# Side-chain replacements in a minibinder against ArsR

The binder covers a helical surface of the regulatory protein ArsR from Desulfurobacteriaceae, where leucine, isoleucine and phenylalanine side chains lie among lysines and glutamates. It has 64 residues and meets this surface mainly through helices 2 and 3.

Target sequence: MVLLSEISKGELIRKAEILKVLGHPERLAILFLVYDKELCVKELMKELQISQPKVSQHVGLMKELGILSFHKEGTKVLYKLDNPEVREIIDTLLKFV

Starting binder: MKEEDKKELEYLIELAKSKDPDNQLFALMQMFKFLEKPDDYSEDDRVEIVKTFFTIIEIIKEQQ

Folding the sequences together gives this model.
């Protein structure tokens, strides 16, 4: 574990912004679904019963912050959770699901 | 930050140490409430909140 005293104040504030984003119920549900698989927007809409604009906004925000990444497979854009620090947090939370 | 909030953060750390899954989940959920409203806290207070969150995560992980 990296000592928190060795992390800059600015980096800790960036972590605070990431944690705020993780704390939204719909975004957290997305992260649970993509923890072990890659999903496109339509699959997320179906699994979560959330409108396309809302799903697109959530994954766009999480992509912008480096929480999610994506790649293209044919005509689909598939989102995945590959941020190691966020995966650790989600893994810990999944023990209570 | 307010003294009440500091005491709450200390309490949540103690709850995580209890090894009770319900207490540990409660502590994490309360930490997300602190993180949800950053405008209520100074930059230094937000740093302390982040540090408390990761302390709680580490406590829970070490019990696996």

All structures and changes in binding are computed, not measured. Each candidate is compared with the baseline, the best design up to that point.

## E to D at position 43, E to N at position 58

This pair of replacements is evaluated for its effect on binding, and the predicted call is favorable. Both shorten side chains on helix 3. Binder D43 keeps the contact with target I13 but loses the salt bridge to K9, while N58 only grazes target M1, against which E58 rested. These reduced contacts do not explain the gain. Both replacements enter the baseline.

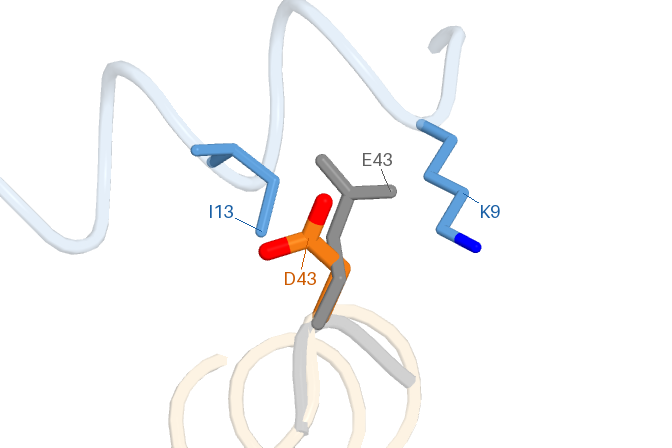
E to D at position 43 beside target K9 and I13, with the old side chain gray, the new one orange and target residues blue. In every panel, a dashed line is a polar contact in that particular model; the text follows the consensus of the predictions, so the two can differ.

## P to K at position 21, F to L at position 54

The K21/L54 variant shows poorer predicted binding. On helix 2, K21 retains the contact with target F96 and adds a hydrogen bond to the backbone of target K95. On helix 3, F54 spans target K15, L19, E85 and I89, whereas L54 reaches only L4. Losing the broad aromatic contact probably outweighs the new bond, and the baseline stands.

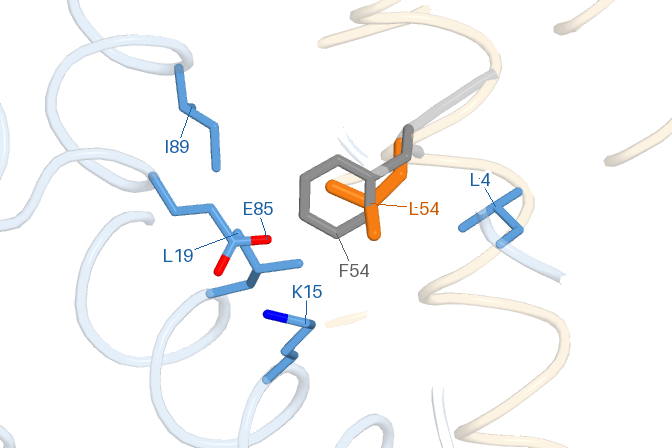
F to L at position 54, with target L4, K15, L19, E85 and I89.

## L to F at position 35, R to V at position 46

Put simply, F35 with V46 is predicted to make the binder stick more tightly. On helix 2, L35 touches target L19, and the larger ring extends to A16 and K20. On helix 3, V46 trades the arginine's salt bridge with target E17 for contact with I13. Wider nonpolar coverage may explain the gain, though neither replacement is tested alone. Both carry forward.

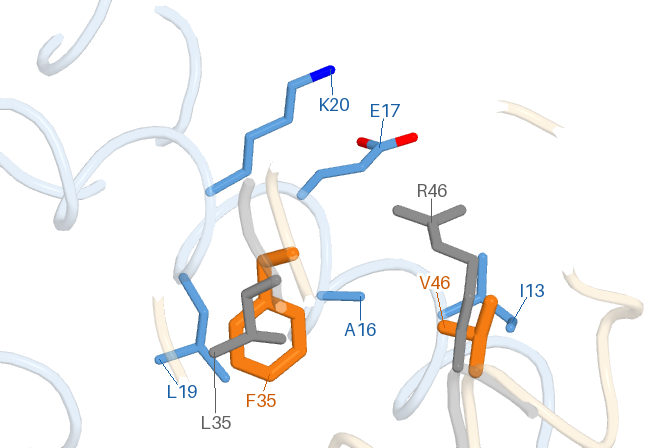
L to F at position 35 and R to V at position 46, with target I13, A16, E17, L19 and K20.

## L to F at position 25, V to G at position 50

The F25/G50 variant is predicted to bind the target far worse. In the baseline, binder L25 rests on target F96 and V50 on target A16, but the variant cannot be placed reliably. Glycine removes a nonpolar side chain and tends to destabilize helices, while F25 could crowd the target's ring. Either might contribute, and neither is kept.

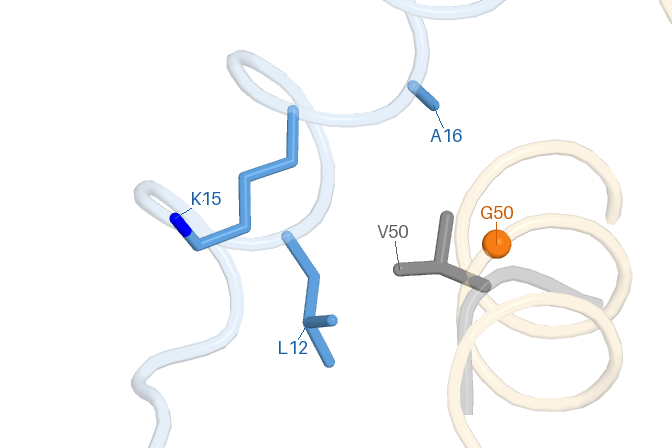
V to G at position 50, with target L12, K15 and A16.

## V to L at position 47, N to Q at position 58

Comparing L47/Q58 with the baseline, the predicted advantage lies heavily with the baseline. Binder V47 touches target K9 and L12, whereas L47 keeps only L12. Nearby, binder D43 and V46 lose target I13, and D44 loses its salt bridge to target K9. Position 58 makes no lasting contact in either form, so the larger leucine may be displacing this end of helix 3. The pair is dropped.

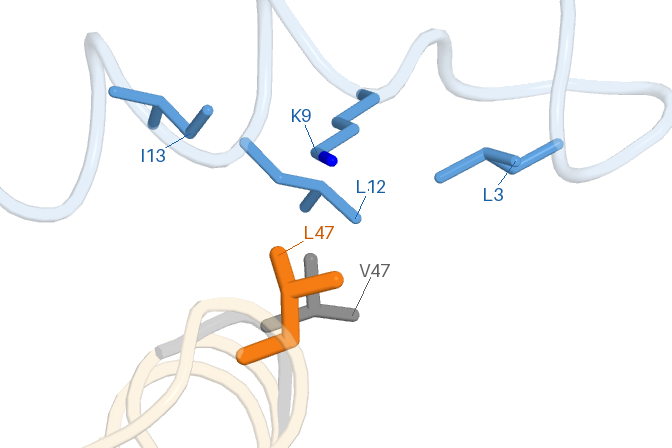
V to L at position 47, with target L3, K9, L12 and I13.

## P to K at position 21, F to L at position 54, on the updated baseline

The pair is evaluated again, now alongside F35 and V46, and the predicted call is strongly unfavorable. Binder K21 touches target F96, as proline does, without the earlier hydrogen bond. L54 keeps target L4 but gives up K15, L19, E85 and I89. A new contact between binder V50 and target L12 apparently cannot compensate, and the baseline stays.

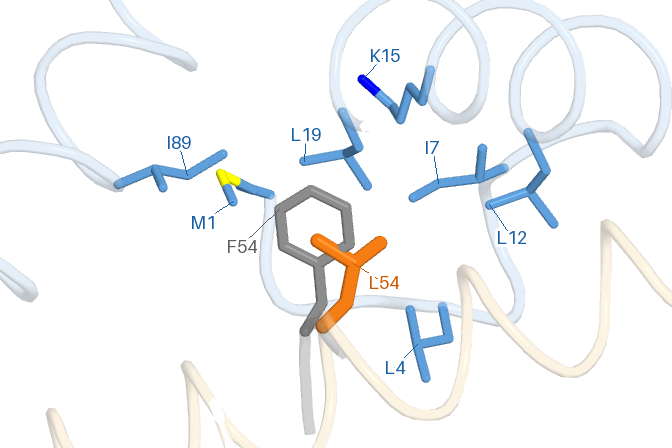
F to L at position 54, with target residues including L4, K15, L19 and I89.

## F to V at position 32, K to L at position 61

The V32/L61 variant shows much poorer predicted binding and is set aside. In the baseline, F32 on helix 2 lies against target L22, G23 and L93, while K61 on helix 3 touches target E88 near the like-charged K95. Valine may be too short to fill the space beside the target's glycine, but no dependable model of the complex emerges to confirm this.

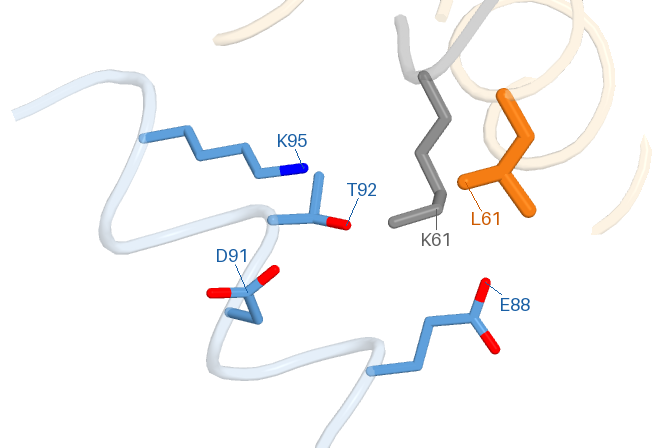
K to L at position 61, with target E88, D91, T92 and K95.

## L to M at position 28, F to N at position 32

Put simply, M28 with N32 is expected to make the binder stick far less tightly. Binder L28 and F32, a helical turn apart, both meet target L93 in the baseline; the variant's placement is uncertain. Small, polar asparagine seems ill suited to this nonpolar patch. Both candidates lacking F32 fare badly, although each carries a second replacement. The baseline is unchanged.

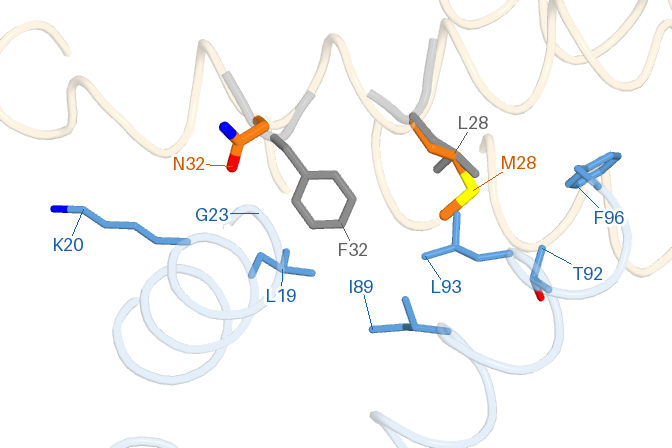
L to M at position 28 and F to N at position 32, with target residues including G23, L93 and F96.

## D to Q at position 43, F to N at position 54

The Q43/N54 variant is predicted to bind far worse and is discarded. In the baseline, binder D43 touches target K9 and I13, and F54 sits among target L4, K15, L19, E85 and I89. The variant yields no trustworthy bound arrangement. Loss of the ring is the likelier cause, in line with the leucine candidates at position 54.

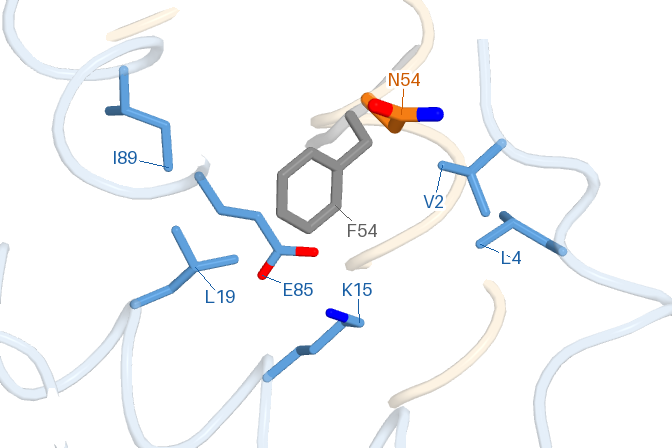
F to N at position 54, with target residues including L4, K15, L19 and I89.

## P to I at position 38

Comparing I38 with the baseline, the predicted advantage goes to the variant. P38 on helix 2 has no stable target contact, and isoleucine only brushes target A16 and K20. Elsewhere, binder D39 gains a salt bridge to target K20, L28 reaches target F96 and V50 reaches target L12. The benefit may therefore be indirect, with removal of proline's backbone constraint letting the helices settle. I38 joins the baseline.

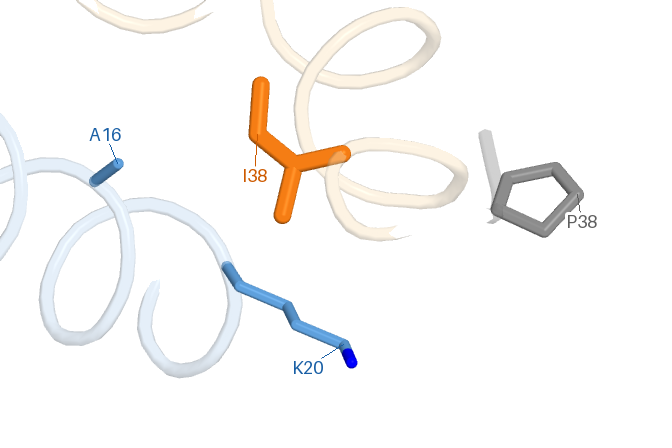
P to I at position 38, with the old binder laid onto the new pose beside target A16 and K20.

## E to K at position 48, I to L at position 57

These helix 3 replacements are evaluated together, and the predicted call is neutral. Position 48 makes no persistent target contact with either charge, and L57 meets target T92 as isoleucine does. Binder Q64 gains a hydrogen bond to the T92 backbone while L28 loses target F96, changes that may offset each other. Neither replacement is retained.

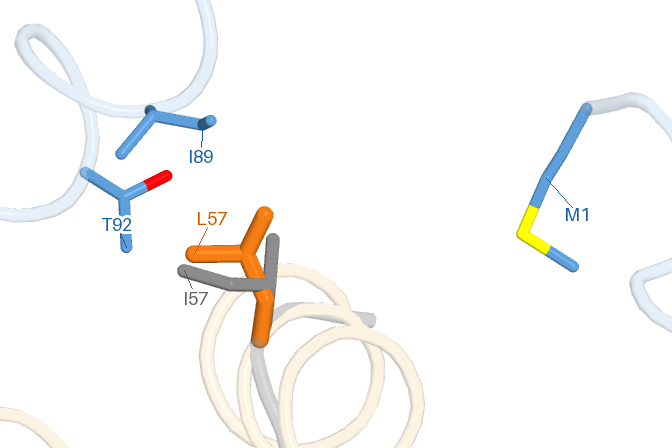
I to L at position 57, with target M1, I89 and T92.

## D to E at position 40

The E40 variant shows essentially unchanged predicted binding. Neither side chain engages the target steadily from this helix 2 position, and the negative charge is preserved, which plausibly leaves the interface undisturbed. The baseline keeps D40.

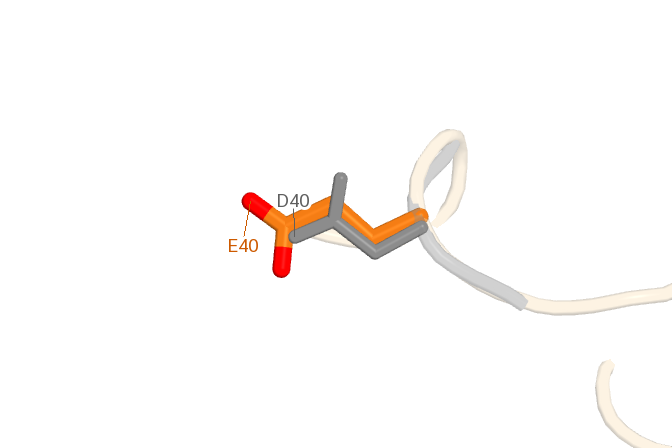
D to E at position 40, with no target residue close enough to be drawn.

## I to L at position 57

Put simply, L57 alone is expected to leave the binder sticking much as before. Leucine keeps the contact with target T92 and adds I89. The site appears to accept either of these similarly sized nonpolar residues, and an extra contact need not mean an improvement. I57 stays.

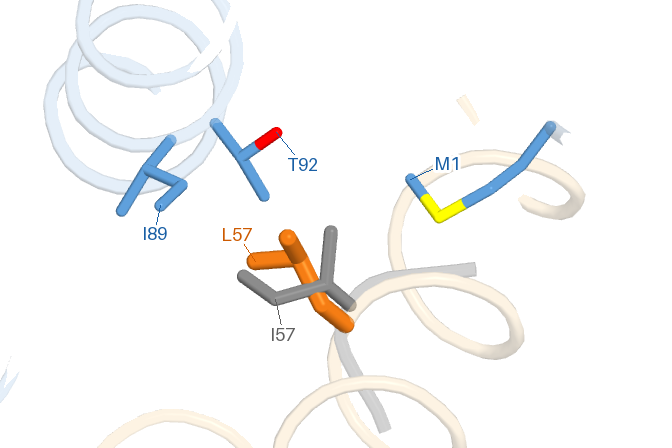
I to L at position 57 as a single replacement, with target M1, I89 and T92.

## F to V at position 53, F to M at position 54

The V53/M54 variant is predicted to bind the target far worse. Binder F53 lies against target L19 and I89, but valine scarcely reaches L19. M54 keeps target L4 and K15 and adds I7, yet loses L19, E85 and I89. Binder L28 also loses target F96. Uncovering L19 and I89 probably drives the decline, and both rings remain in the baseline.

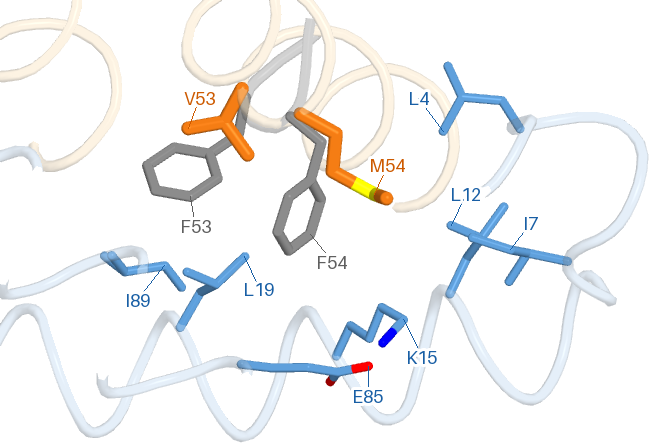
F to V at position 53 and F to M at position 54, with target residues including L4, I7, L19 and I89.

## P to D at position 21, I to L at position 60

Between D21/L60 and the baseline, predicted binding is about tied. Binder D21 keeps target F96 and adds a salt bridge to K95, while L60 preserves the contacts with target T92 and F96. The bridge may add little because pairing charges costs them favorable interactions with water. Neither replacement is adopted.

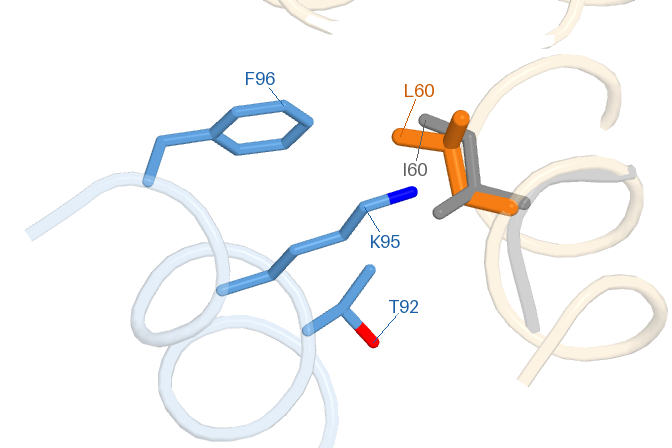
I to L at position 60, with target T92, K95 and F96.

## V to Y at position 50, K to T at position 61

The Y50/T61 candidate is evaluated for binding, and the predicted call is strongly unfavorable. Y50 keeps target L12 and K15 but exchanges A16 for L19. Binder K51 loses target L12, and F54 loses target L4 and K15, suggesting that bulky tyrosine displaces its neighbors. T61 forfeits the salt bridge to target E88 and only skims T92. Either replacement could be responsible, and the baseline holds.

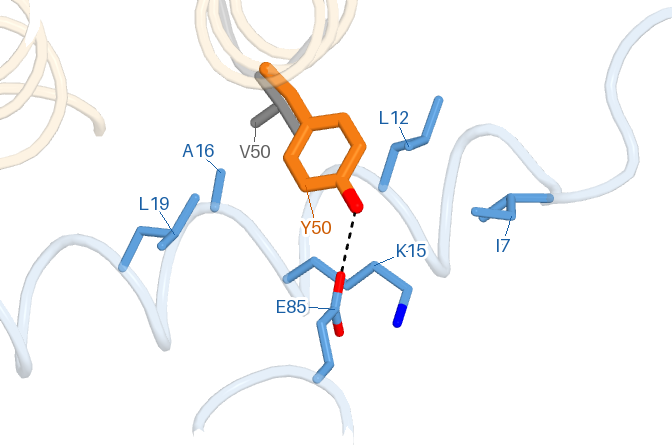
V to Y at position 50, with target residues including L12, K15, A16 and L19.

## The resulting design and the target's preferences

The best design carries L to F at position 35, P to I at position 38, E to D at position 43, R to V at position 46 and E to N at position 58. Its predicted binding is far better than that of the start, and its interface is modelled with confidence.

Final binder: MKEEDKKELEYLIELAKSKDPDNQLFALMQMFKFFEKIDDYSDDDVVEIVKTFFTIINIIKEQQ

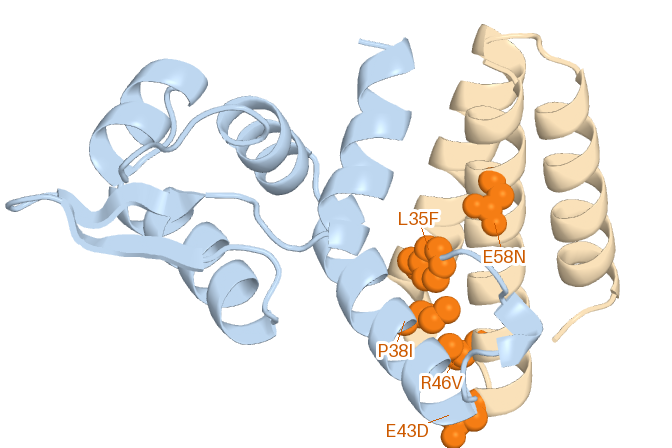
The final complex, with the target pale blue, the binder pale orange and side chains that differ from the start as orange spheres.

The predictions favor a broad nonpolar face built around aromatic residues, although most evidence comes from paired replacements. Binder F53 and F54 cover target L19 and I89, F32 covers target L22, G23 and L93, and F35 covers target A16 and L19. Compact valines at binder positions 46, 47 and 50 suit the target helix from K9 to A16, and isoleucine is preferred to proline at 38. Binder positions 57 and 60 accept isoleucine or leucine. Around this core, binder D39, D44 and K61 pair with target K20, K9 and E88, respectively.

The predictions argue against smaller or polar residues in place of the rings at 32, 53 and 54, against leucine at 47, and against either glycine or tyrosine at 50. Overall, they favor a close nonpolar fit over simply adding salt bridges or hydrogen bonds.